# Nanobody substitutions at an acetolactate synthase interface

The target was acetolactate synthase from Pseudomonadota.

Target sequence: MSTLPSRPAASARPPTACFSVHAVAEPAVMPRVLEHFAKRGFVPTAWHSLVETATGELTIDLQVEGLDMELAQVIAASLRQIVSVETVLMSEKRVALTA

Starting nanobody (VHH) binder, numbered sequentially along the chain: EVQLVESGGGVVQPGGSLRLSCAASGFTFNTRFMYWYRQAAGIERELIASIFRNGRPFYVKSVKGRFTISRDNSENTMYLQMNSLRAEDTGLYYCAKREYVYDDSSFPDLEVKYYWGQGTLVTVSS

All structures and binding effects described here were computed, not measured.

## Design 1: Y35N + S50D

The Y35N + S50D variant was predicted to have lower affinity than the starting binder. In CDR1, Y35 had packed against and hydrogen-bonded to target E57, while S50 in CDR2 had no stable partner. The variant could not be placed reliably, so a lost bond or repulsion from the added acid remained conjecture. The starting binder stayed the current lead.

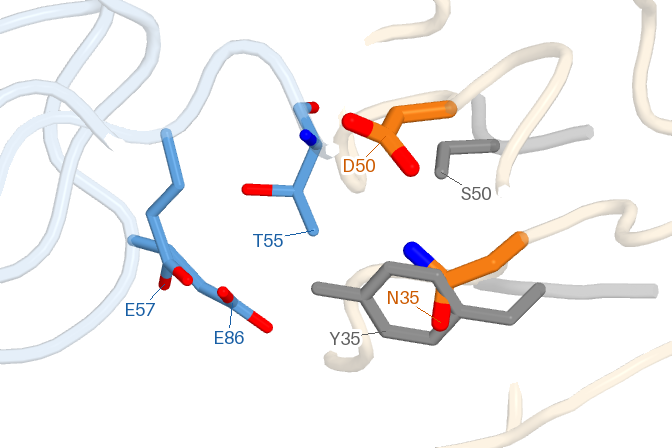
Y35N + S50D, with old side chains in gray, new ones in orange, and target T55, E57 and E86 in blue. In every panel, a dashed line is a polar contact in that particular model; the text follows the consensus of the predictions, so the two can differ.

## Design 2: V101Y

The CDR3 substitution V101Y greatly strengthened predicted binding. Valine and tyrosine both only grazed target L89, so direct contact did not explain the gain. Elsewhere, binder F33 gained packing with target H22, binder R53 with target V83, and binder Y102 formed a hydrogen bond to the backbone of target S20. The larger ring may have helped indirectly by shaping the loop. This became the current lead.

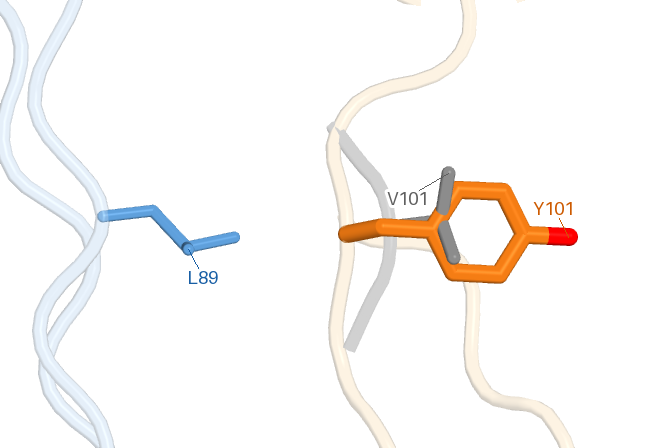
V101Y beside target L89.

## Design 3: F107Y

Introduced into CDR3, F107Y compromised predicted affinity. Phenylalanine had rested against target C18, S91 and K93, whereas tyrosine lay against target R94. Contacts from other binder residues to target H22 and S20 were lost too. These side chains differ only by a hydroxyl, which apparently changed how the ring sat. The current lead was kept.

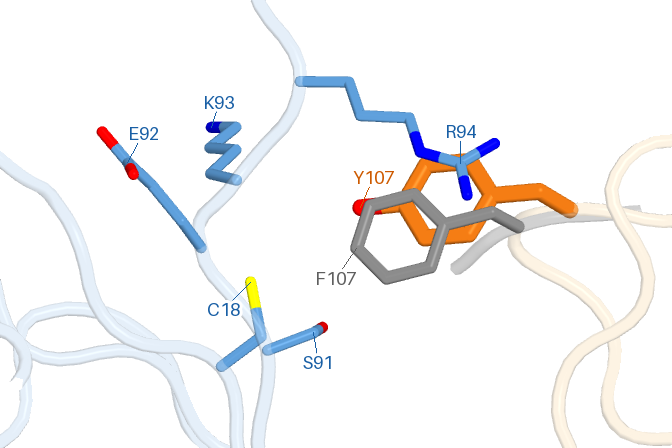
F107Y with target C18, S91, K93 and R94.

## Design 4: F33R + F52L + Y101W + Y102E

In the modelled complex, F33R + F52L + Y101W + Y102E was a strongly affinity-reducing change. Binder F33 and F52 had both covered target V24 and E57, and binder Y102 had lain along target L89, M90 and S91. No dependable pose emerged. Removing those rings probably cost much of the packing, although no single substitution could be blamed. The variant was dropped.

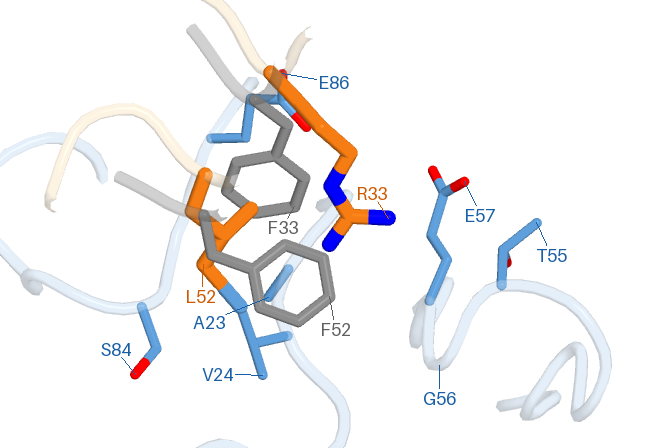
F33R + F52L with target A23, V24, E57 and E86.

## Design 5: R56K + Y100F + Y102L + L110V

Together, R56K + Y100F + Y102L + L110V strengthened predicted binding. In CDR2, K56 preserved the salt bridge to target E26 and added packing against it. In CDR3, F100 still covered target H22 and T87, despite losing the hydroxyl that had bonded to the histidine. Binder L102 and V110 retained only target L89.

Contacts were mostly lost, so they did not readily account for the improvement. All four substitutions passed into the current lead.

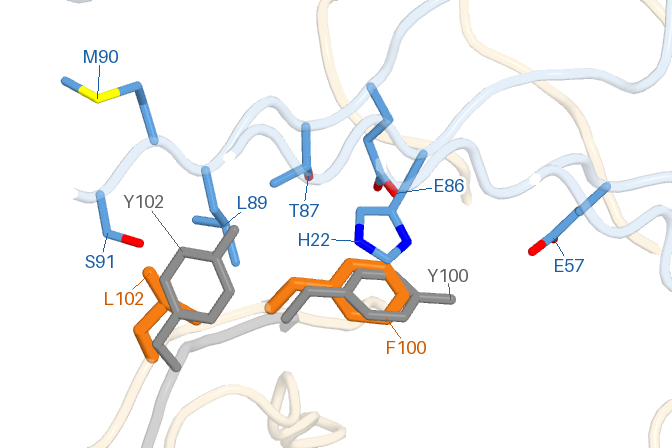
Y102L + Y100F with target H22, T87, L89, M90 and S91.

## Design 6: Y35F + R53Y + K56Q + L102W

With Y35F + R53Y + K56Q + L102W, the binder's computed affinity fell. Binder F35 lacked the hydroxyl that had bonded to target E57, and neutral Q56 gave up the salt bridge to target E26. Binder Y53 traded arginine's bonds to the backbone of target R80, I82 and V85 for a bond to that of target V83. The tryptophan spread widely over the target strands, but apparently could not offset these polar losses. The current lead stood.

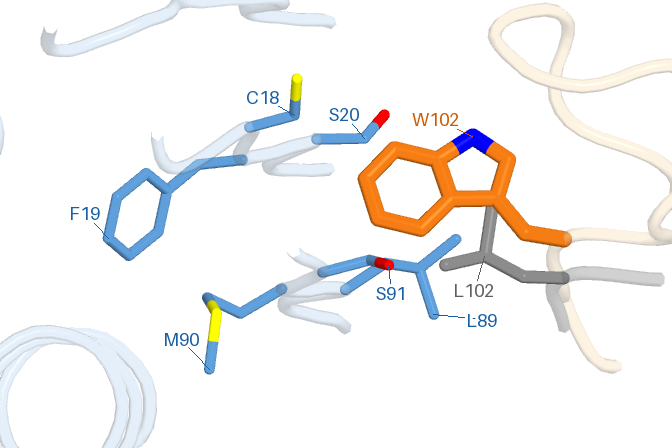
L102W with target C18 to S20 and L89 to S91.

## Design 7: K56D + F58Q

The K56D + F58Q variant was predicted to be far lower in affinity. In CDR2, aspartate replaced the positive charge paired with target E26, plausibly turning attraction into repulsion. Binder F58 had covered the target loop at A54, T55 and G56, but glutamine met target V24 instead. The binder shifted, and its R32 lost hold of target E86 and T87. Neither substitution was kept.

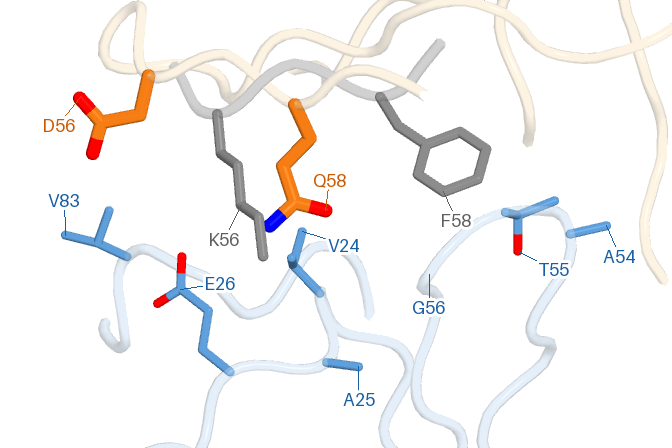
K56D + F58Q with target V24, E26, A54, T55 and G56.

## Design 8: F52H + N54Q + L102Y + D104L

Across CDR2 and CDR3, F52H + N54Q + L102Y + D104L greatly weakened modelled binding. Binder H52 left target V24 and E57 for V83, binder Q54 lost the hydrogen bond to target E26, and binder L104 could not form the salt bridge to target R94. Binder R32 again lost its partners. Binder Y102 touched more of the target than leucine had, suggesting that the damage arose elsewhere. The current lead was unchanged.

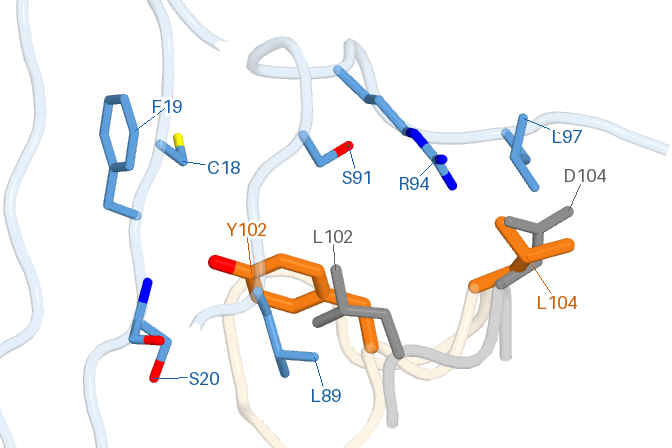
L102Y + D104L with target S20, L89, S91 and R94.

## Design 9: F33L

Introduced into CDR1, F33L severely compromised predicted affinity. Leucine kept the backbone hydrogen bond to target E86 and contact with target E57, but no longer packed against target A23, V24 or E86. Binder R32 and R53 also lost bonds to the target backbone. Hydrophobicity alone seemed insufficient: the broad, flat ring probably helped seat the surrounding interface. F33 was retained.

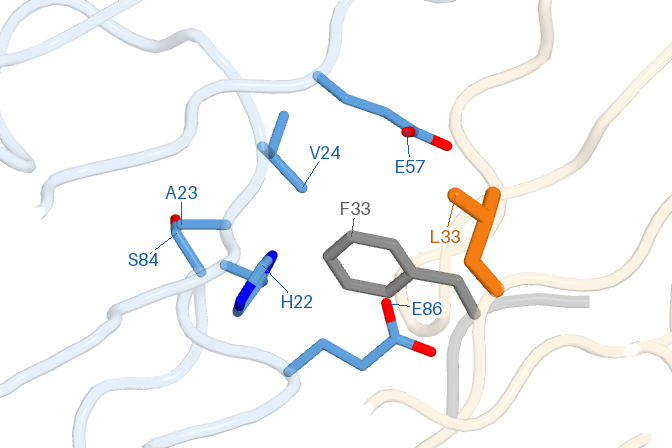
F33L with target A23, V24, E57 and E86.

## Design 10: F33Y + F52H + R98N + D104S

For the computed complex, F33Y + F52H + R98N + D104S was a sharply affinity-reducing change. It altered both rings over target V24 and removed the charges that paired binder R98 with target E57 and E86, and binder D104 with target R94. Any of these could have mattered, but the variant's placement was too uncertain to interpret. It was not carried forward.

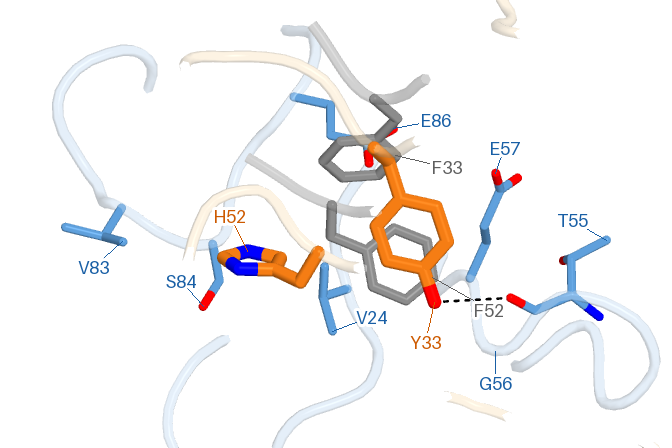
F33Y + F52H with target V24, E57, V83 and E86.

## Design 11: N54D + K56V + F58M + R98S

The combination N54D + K56V + F58M + R98S greatly weakened predicted binding. It put an acid where binder N54 had bonded to target E26, removed the positive partners of target E26, E57 and E86, and replaced the ring covering target A54 to G56. Charge mismatch was a reasonable inference, though no trustworthy arrangement was found to support it. The current lead remained.

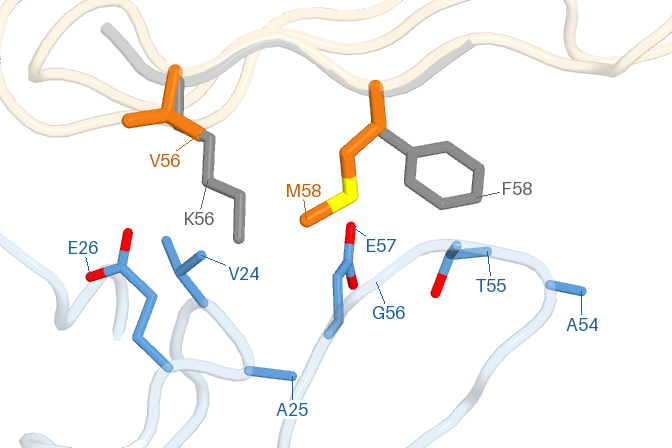
F58M + K56V laid onto the earlier design's pose, with target E26, A54, T55 and G56.

## Design 12: N30S + L102Y

Introducing N30S + L102Y improved the binder's predicted affinity. Position 30 in CDR1 made no lasting target contact before or after. The restored Y102 reached beyond target L89 to M90 and S91, and binder F107 picked up target C18. Broader strand coverage offered a plausible explanation, although an indirect contribution from N30S could not be excluded. Both substitutions joined the current lead.

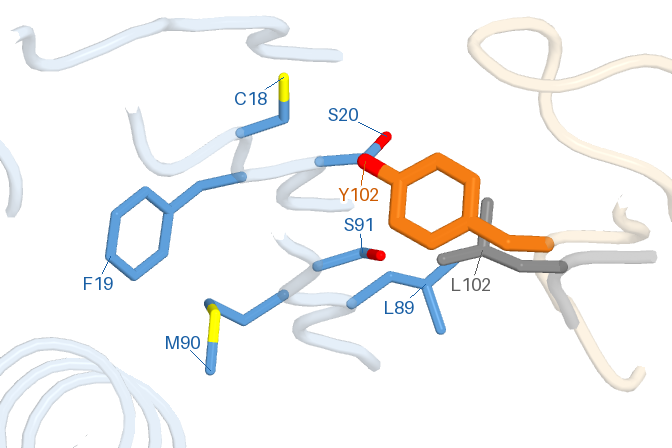
L102Y with target C18, S20, L89, M90 and S91.

## Design 13: R32Y + Y35R

The R32Y + Y35R variant showed a large drop in modelled affinity. Binder R32 had hydrogen-bonded to target T87 and the backbone of target E86, whereas tyrosine found no consistent partner. Binder R35 exchanged the bond to target E57 for a salt bridge to target E86, while binder F33 lost target A23, V24 and E57. The new charge pair apparently did not compensate for the disturbed CDR1 contacts, and the variant was set aside.

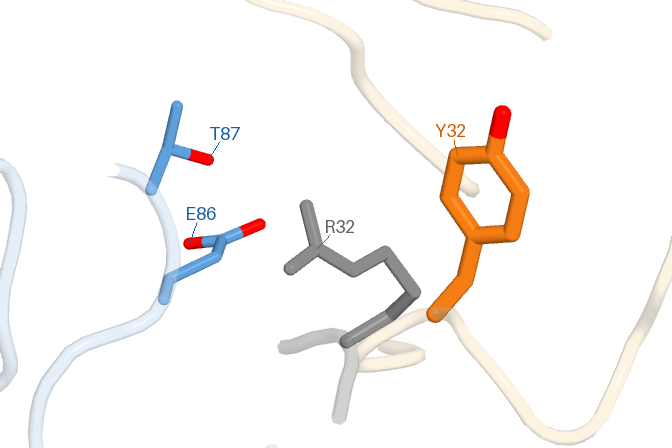
R32Y beside target E86 and T87.

## Design 14: F52L + F107L

In the binder, F52L + F107L weakened predicted binding. L52 kept target V24 but lost target E57. Binder F107 had spanned target C18, S91, K93 and R94, of which leucine reached only S91. As at position 33, leucine seemed unable to match the coverage of a ring. Both phenylalanines stayed in the current lead.

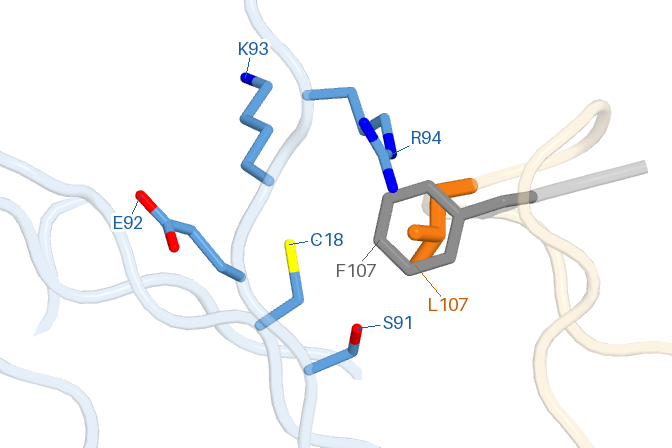
F107L with target C18, S91, K93 and R94.

## Design 15: F58Y + F107Y

With F58Y + F107Y introduced, expected affinity was reduced. Binder Y58 held target A54 and T55 but lost G56. Binder Y107 gained a hydrogen bond to the backbone of target E92 but lost target C18. Such a bond need not be a net gain, since its partners must first give up bonds to water. Neither tyrosine was adopted.

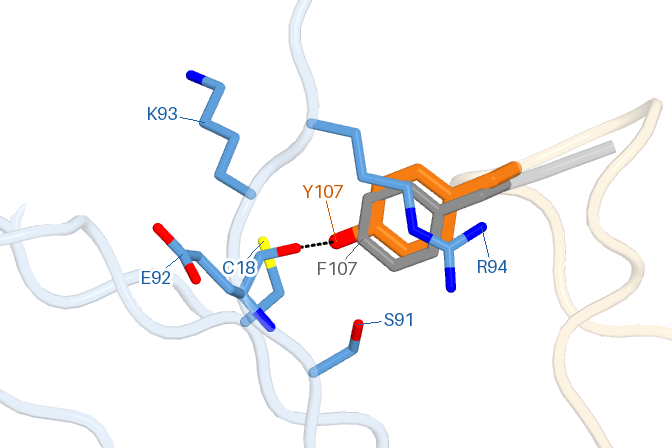
F107Y with target C18 and S91 to R94.

## Design 16: Y101L + Y102T + F107Y + V110L

Within CDR3, Y101L + Y102T + F107Y + V110L was predicted to be an affinity-reducing change. Binder T102 retained only target L89, and binder Y107 only target C18. Position 101 lost its glancing contact with target L89, while position 110 still packed there. Reduced aromatic coverage probably contributed, and the current lead was kept.

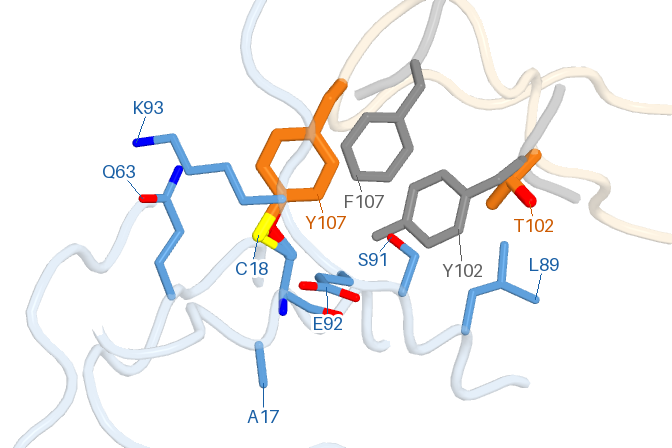
F107Y + Y102T with target C18, L89, S91 and K93.

## What the predictions favor for this target

Design 12 was the best overall, with far stronger predicted binding than the start and a confidently modelled interface. It carried N30S + R56K + Y100F + V101Y + L110V, with position 102 back at its original tyrosine.

Final sequence: EVQLVESGGGVVQPGGSLRLSCAASGFTFSTRFMYWYRQAAGIERELIASIFRNGKPFYVKSVKGRFTISRDNSENTMYLQMNSLRAEDTGLYYCAKREFYYDDSSFPDVEVKYYWGQGTLVTVSS

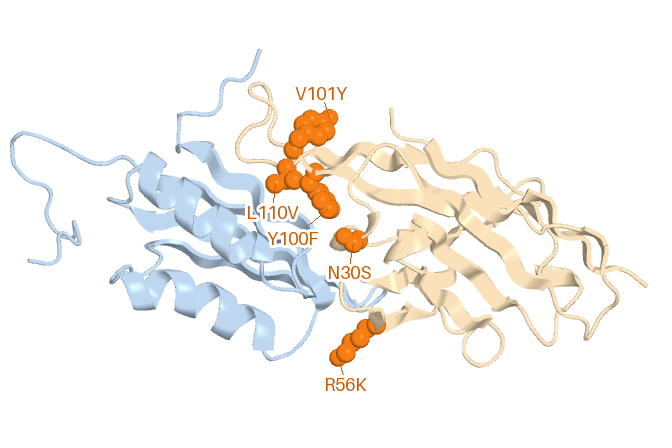
The final complex, with the target in pale blue, the binder in pale orange, and side chains that differ from the start as orange spheres.

The predictions favored aromatic rings spread over the target's strands and loops. Binder F33, over target A23, V24, E57 and E86, had direct support from a single substitution, as did F107 at the patch formed by target C18, S91, K93 and R94. So did binder Y101, despite hardly meeting the target. Support for binder F52, F58 and Y102 came only from combined changes.

Around those rings, the favored designs matched the target's charges: binder K56 with target E26, binder R98 with target E57 and E86, and binder D104 with target R94. Binder R32 and R53 donated hydrogen bonds to the target backbone, and binder Y35 and N54 to target glutamates, though none of these polar positions was varied alone.

The predictions argued against shrinking the interface phenylalanines to leucine, adding a hydroxyl at binder position 107, and removing positive charges or adding acids opposite the target's glutamates.